Designing a minibinder against a cyclophilin-like protein

A methionine, with its long, flexible, sulfur-containing side chain, marks a hydrophobic helix in the target, a cyclophilin-like domain-containing protein from Sphingobacteriaceae. The site also takes in the edge of a strand and several loops. All structures and binding effects described here are computed, and none has been measured.

Target sequence: MKKPLLFLCALLMIGLTACDDTNDVQPTYENPNTAFVVTLDPSGWKRISNAKIAFDIPLKDLTEYYLLQGGVAVALSFDDEDSYEILPTTSEGLAYSVNYAIGWVTIYADDPLADDGVTTTFPTGDIIAKIILSTTDYLDYQGMFNSPEVKFKQLK

Starting binder, 66 residues: DFEYENEAGNKIRELNSFDLSIETLEMIIKLLQEMLEEEKDEKDRRFIEFLLSQAILQYERKKAAQ

Predicted complex (target, then binder):
């Protein structure tokens, strides 16, 4: 039987303590809560219009599940992760917003007060983005370790 | 944490993820593929497929960094 090895693989890769299929509402481990910290190097910004720039972040972990059923949250740090501002936010005169789709997160910076002749400047320093992919499913740790045949130490 | 670069060259750090060696990932991928061929229970198959997709993703990211 390969089930103990499967549990070991799960613990090594993602630290899951599997779910149980009883009458309780059962979270799924198929769509984990995950978080990513992405460095927005100044050279990665692209101009959309005079007032608007964008930073595209390919993220394969952002599957259809998170787009349609789960959740996506984005926050930015302008101080090297000493603090984070939840998007949408305004910082130093620019409105930061987020758009996401399967496989992509796009951060926009827009000057809402820009006249036709005013061009938003690109950032000169790194901005740090935190992207959180959240599940709306349930996980039940008790089910993984309630097997009468196997007891494991729970990994954090 | 696991650090990698995506296809656009963005530096990404996946929080609370184990950083497994290429050798370990190759072993896990092979094992998961073998389990998937034998497993009949749909729930267990979906869990194995999930783990396999994650292992392959980390493996390819590490190979690209070599």
């Amino acid at each position: 039987m390969k089930k103990p090895l499967l549990f070991l693989c799960a613990l090594l890769m993602i630290g899951l303590t599997a779910c149980d299929d009883t009458n309780d509402v059962q979270p799924t481990y198929e769509n984990p809560n995950t978080a990513f910290v992405v460095t927005l190097d100044p050279s990665g910004w692209k101009r959309i219009s005079n007032a608007k720039i964008a930073f595209d972040i390919p993220l394969k972990d952002l599957t259809e599940y998170y787009l349609l059923q789960g959740g996506v949250a984005v926050a930015l740090s302008f101080d090297d992760e000493d603090s984070y501002e939840i998007l949408p936010t305004t910082s130093e005169g620019l409105a930061y917003s987020v758009n996401y789709a399967i496989g992509w997160v796009t951060i926009y910076a827009d000057d809402p007060l820009a006249d036709d002749g005013v061009t938003t400047t690109f950032p000169t320093g790194d901005i740090i983005a935190k992207i959180i992919l959240s599940t709306t499913d349930y996980l039940d740790y008790q089910g993984m370790f309630n097997s009468p045949e196997v007891k494991f130490k729970q990994l954090k | 944490d696991f650090e990698y670069e995506n296809e656009a060259g963005n530096k990404i750090r996946e929080l609370n993820s184990f950083d497994l060696s290429i050798e370990t990932l190759e072993m896990i991928i092979k094992l998961l593929q073998e389990m998937l061929e034998e497993e009949k229970d749909e729930k267990d198959r979906r869990f194995i497929e999930f783990l396999l997709s994650q292992a392959i993703l980390q493996y390819e990211r590490k190979k690209a960094a070599q």

In the starting model, the binder's second strand pairs with the target strand running from A35 to T39, while its two helices lie against the target helix that carries M13. Each variant makes one or more substitutions in the current lead, the best binder so far, and is compared with it.

1. What does R46K, in the binder's second helix, do? Result: predicted binding is about the same, and the starting design remains the current lead. Arginine rests against target E30 and forms a salt bridge with it. Lysine keeps the salt bridge without the packing, which suggests that the extra contact adds little.

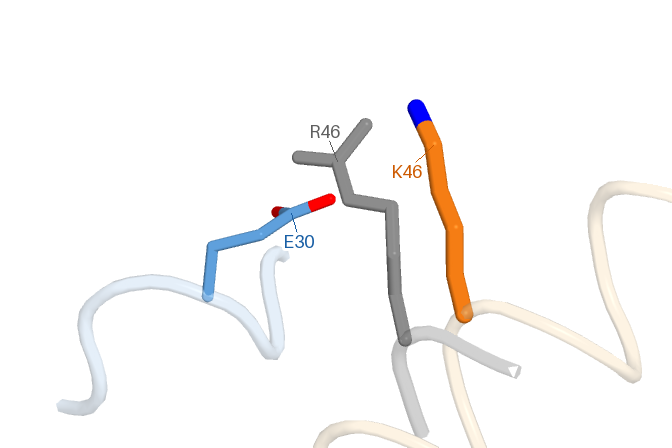
R46K beside target E30, with the old side chain in gray, the new one in orange and the target in blue. These views use one predicted model apiece and draw its polar contacts as dashes; a bond that most other predictions lack is treated as absent in the text.

2. What follows from pairing I28L in the first helix with F50T in the second? Result: the variant is level by the score and is not kept. Binder I28 contacts target C9 and M13, and F50 contacts target I14, Y29, E30 and P32, but neither replacement holds a lasting contact. The binder shifts, and its L20, F47 and L51 also lose contacts. These losses do not explain the unchanged outcome.

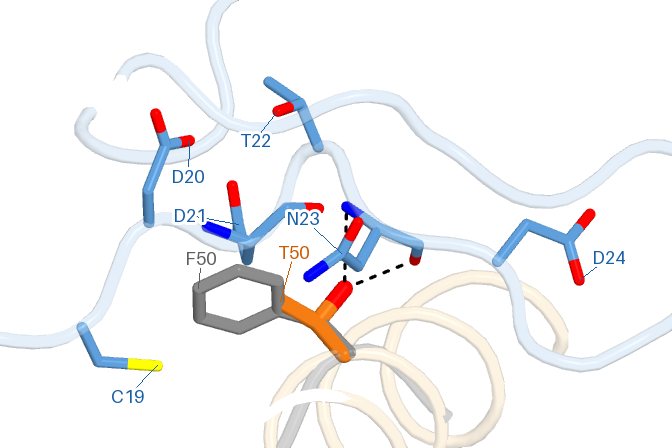
F50T, with the old binder laid onto the new pose, near target C19 to D24.

3. How does F47K, in the second helix, fare? Result: the modelled interaction is essentially unchanged, so F47 stays. The ring lies against target L6, A10 and Y29. Lysine retains only target Y29, and binder I48 loses target L6 as well. The ring's broad contact therefore appears dispensable.

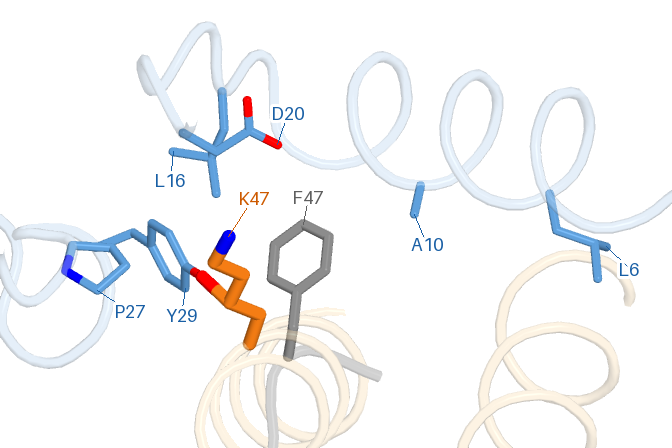
F47K with target residues including L6, A10 and Y29.

4. What happens with N6M in the first strand? Result: the variant is predicted to bind far worse and is dropped. Asparagine sits against target P58 and hydrogen-bonds to its backbone. With methionine, the binder cannot be placed reliably. A methionine side chain cannot donate that hydrogen bond, which may be the cause.

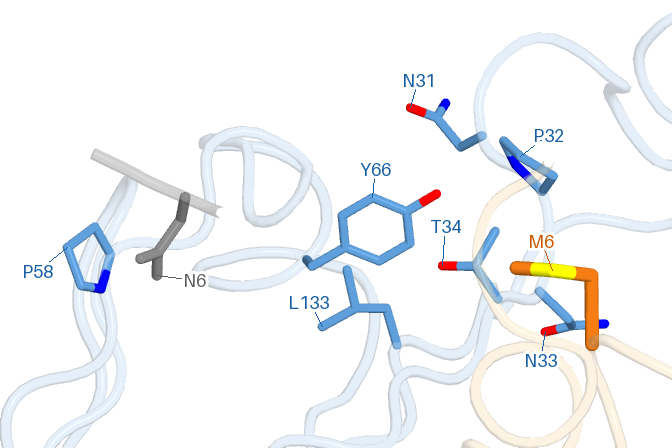
N6M laid onto the earlier design's pose, with target residues including P32, T34 and P58.

5. What if L32Y, in the first helix, accompanies F50T? Result: the pair is expected neither to help nor to hurt, and is not carried forward. Binder position 32 trades target C9 for I14, while T50 only grazes target E30 in place of the ring's broad contact. The pose moves, separating binder L31 and M35 from target L5, and binder F47 from target L6. The effects of the two substitutions cannot be told apart here.

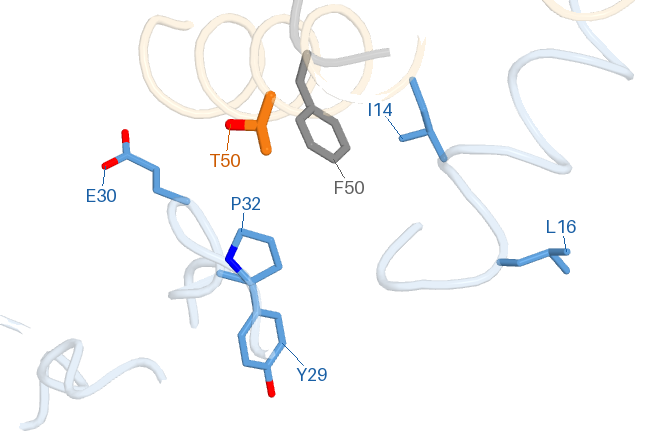
F50T with target I14, L16, Y29, E30 and P32.

6. How do Y4F in the first strand and F47L in the second helix work together? Result: the variant is far superior by the score and becomes the current lead. Binder Y4 only brushes target F36, L59 and D61, whereas F4 settles against F36. Binder L47 keeps target L6 but gives up A10 and Y29. Removing the tyrosine hydroxyl may let the aromatic rings meet more snugly, although this variant alone cannot assign the gain to either substitution.

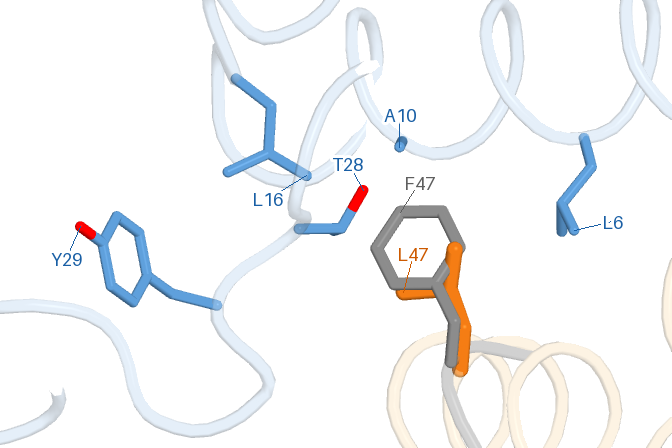
F47L with target L6, A10, L16, T28 and Y29.

7. What is the effect of R13A in the second strand? Result: it is expected to hurt greatly, and R13 stays. Arginine pairs its backbone with target V37, lies against that residue and forms a salt bridge with target E81. The alanine variant has no dependable modelled position. Alanine can still make backbone hydrogen bonds, so the missing charge and side-chain packing are the likelier causes.

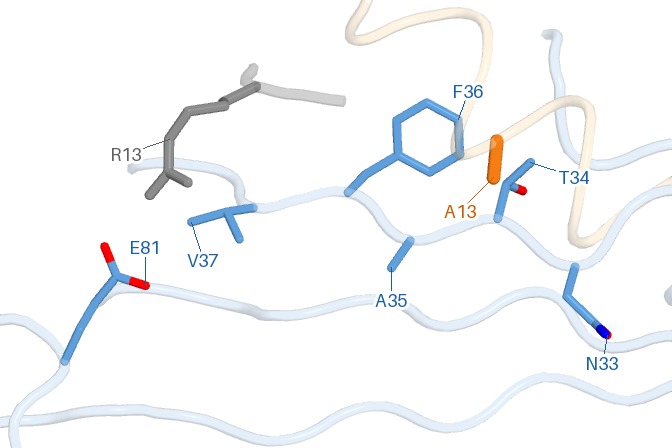
R13A laid onto the earlier design's pose, with target N33 to V37 and E81.

8. What does K11L do on the same strand? Result: predicted binding is much worse, and the substitution is rejected. Binder K11 makes a backbone hydrogen bond with target T39, and with leucine the whole pose becomes uncertain. Leucine could in principle make the same bond, so the contacts do not explain the loss.

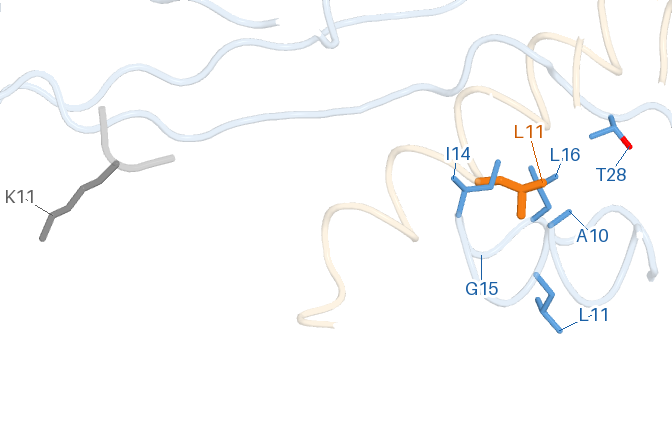
K11L laid onto the earlier design's pose, with target residues including A10, L11 and I14.

9. How does an aromatic side chain fare at binder position 6, as N6Y? Result: the variant is far inferior by the score, and N6 is retained. No trustworthy pose emerges to replace the one in which asparagine bonds to the backbone of target P58. Methionine and tyrosine are both larger and both lack the amide, suggesting that this spot favors a short, precisely placed hydrogen-bond donor.

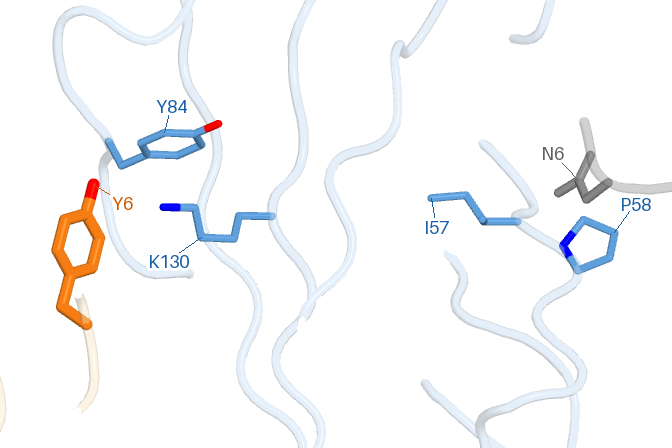
N6Y laid onto the earlier design's pose, with target I57, P58, Y84 and K130.

10. What comes of N10W in the second strand? Result: the modelled interaction gets much weaker, and the current lead stands. Binder N10 rests against target F55, while the tryptophan variant cannot be positioned with confidence. The bulky indole may not fit, or asparagine may support the nearby turn between the binder's strands.

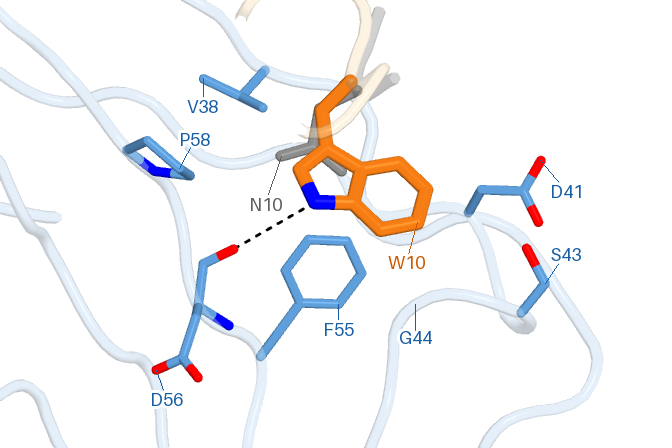
N10W with target residues including V38, F55, D56 and P58.

11. How does L20M, in the loop before the first helix, compare? Result: it is predicted to bind worse and is not kept. Both side chains contact target M13, but with methionine, binder I28 loses target L12. Branched leucine may hold this hydrophobic cluster in shape better than the more flexible methionine.

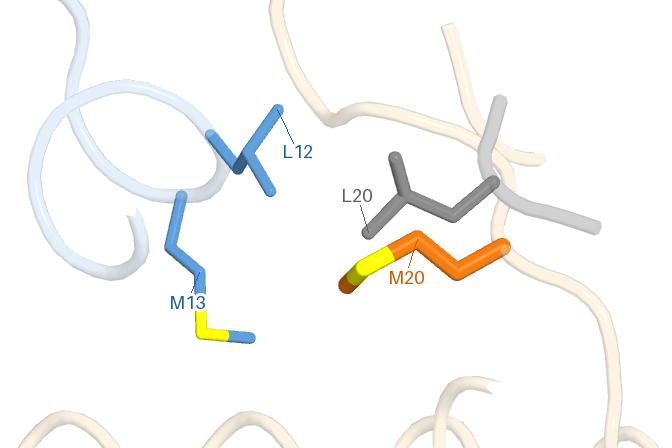
L20M with target L12 and M13.

12. What does F50T do on its own? Result: the modelled interaction gets stronger, and this variant becomes the current lead. Phenylalanine contacts target I14, E30 and P32. Threonine keeps only E30 but adds a hydrogen bond to its backbone, which plausibly outweighs the lost nonpolar contact. That bond is absent from variants 2 and 5, where F50T comes with another substitution on the starting design and the pose shifts.

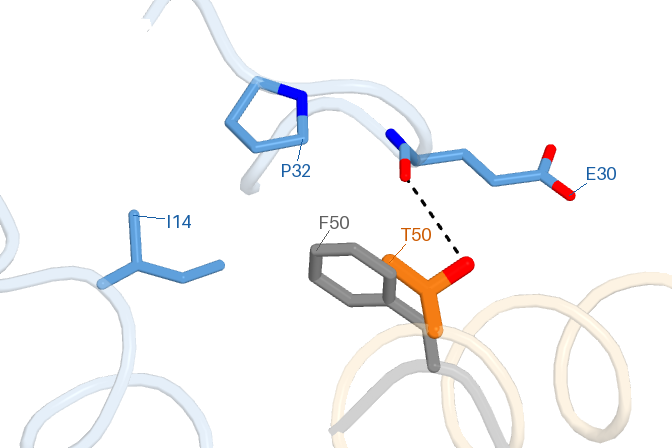
F50T with target I14, E30 and P32.

13. What happens with Q54L, one turn further along the second helix? Result: it is expected to help and joins the current lead. Glutamine and leucine alike only skim target M13, I14 and P32, but binder L51 gains a contact with target C9. The benefit may be indirect: leucine favors a helix and removes a polar amide from the edge of a hydrophobic patch.

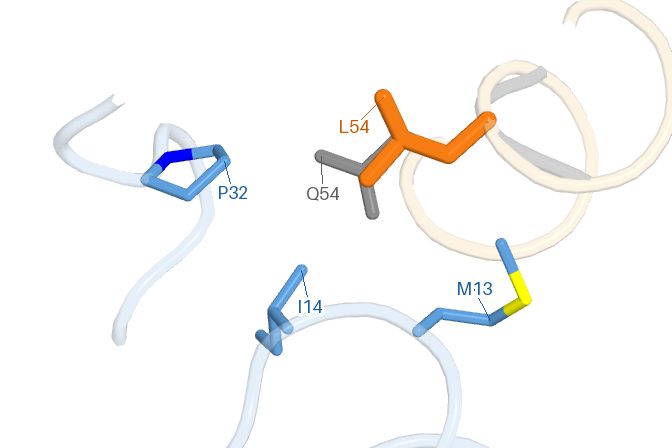
Q54L with target M13, I14 and P32.

14. What do F4M in the first strand and A8V in the following loop do together? Result: the variant is predicted to bind far worse, and neither substitution is kept. In the current lead, F4 meets target F36 and A8 meets target P58, but the variant's placement is unreliable. Losing the ring, crowding the loop with a branched valine, or both could be responsible.

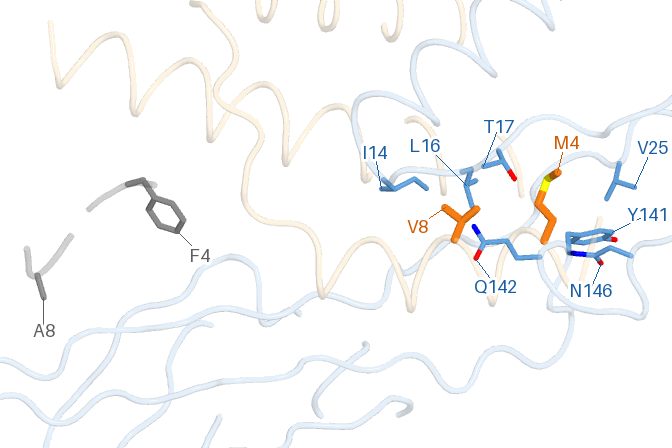
A8V and F4M laid onto the earlier design's pose, with target residues including I14, L16 and Y141.

15. What does restoring the original residue with L47F change? Result: the two designs are about even by the score, so L47 stays. Leucine contacts only target L6. Phenylalanine adds target A10, I14 and Y29, and binder I28 gains target C9, yet these contacts bring no predicted advantage. This points to Y4F as the likelier source of the gain in variant 6, although the surrounding sequence now differs.

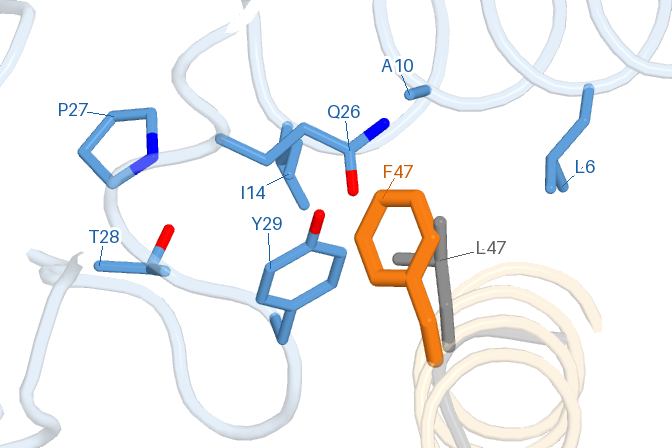
L47F with target residues including L6, A10, I14 and Y29.

16. How does A55Q, in the second helix, turn out? Result: the modelled interaction gets far weaker, and A55 is retained. Alanine sits against target M13, whereas glutamine meets target I14 in a shifted pose. Binder I28, L31 and M35 gain target I14, L6 and F7 respectively, but binder F18 and I28 lose target L12, and binder L32 loses target C9. The longer polar side chain probably does not fit beside the methionine and pushes the helices out of register.

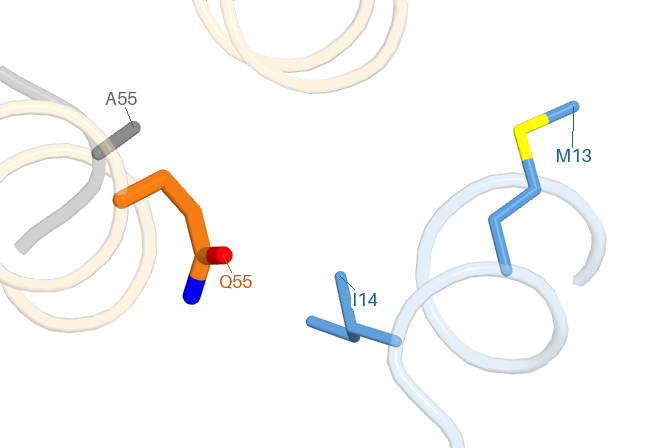
A55Q with target M13 and I14.

The best design overall is variant 13, which carries Y4F, F47L, F50T and Q54L. It is predicted to bind far better than the start, and its interface is modelled with confidence.

Final sequence: DFEFENEAGNKIRELNSFDLSIETLEMIIKLLQEMLEEEKDEKDRRLIETLLSLAILQYERKKAAQ

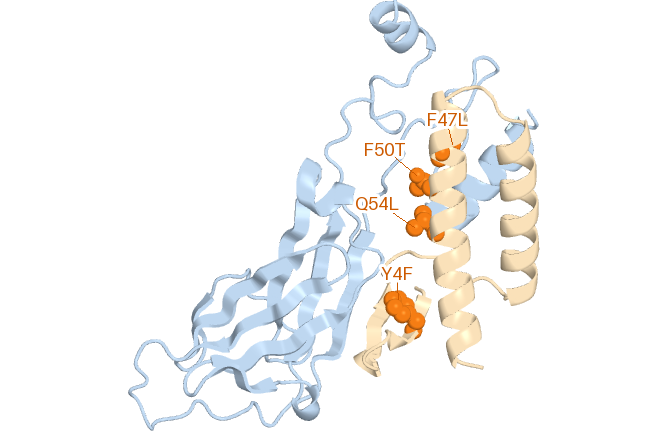
The whole final complex, with the target in pale blue, the binder in pale orange and the side chains that differ from the start as orange spheres.

On the strand side, the predictions favor backbone pairing of binder K11, R13 and L15 with target T39, V37 and A35. Around it they favor phenylalanine at binder position 4 against target F36, asparagine at 6 for the backbone of target P58, asparagine at 10 beside target F55, and arginine at 13 reaching target E81.

On the helical side, they favor a hydrophobic face, including binder F18, L20, I28, L32 and L51, against target C9, L12 and M13. Small alanine suits binder position 55, leucine suits 54, and threonine suits 50 when it can bond to the backbone of target E30. Binder position 46 accepts either arginine or lysine, and 47 tolerates varied side chains.

The predictions argue against larger residues at binder positions 6, 10 and 55, against alanine at 13, leucine at 11 or methionine at 20, and against combining F4M with A8V. On this target they favor close fit and well-placed hydrogen bonds over simply adding contact.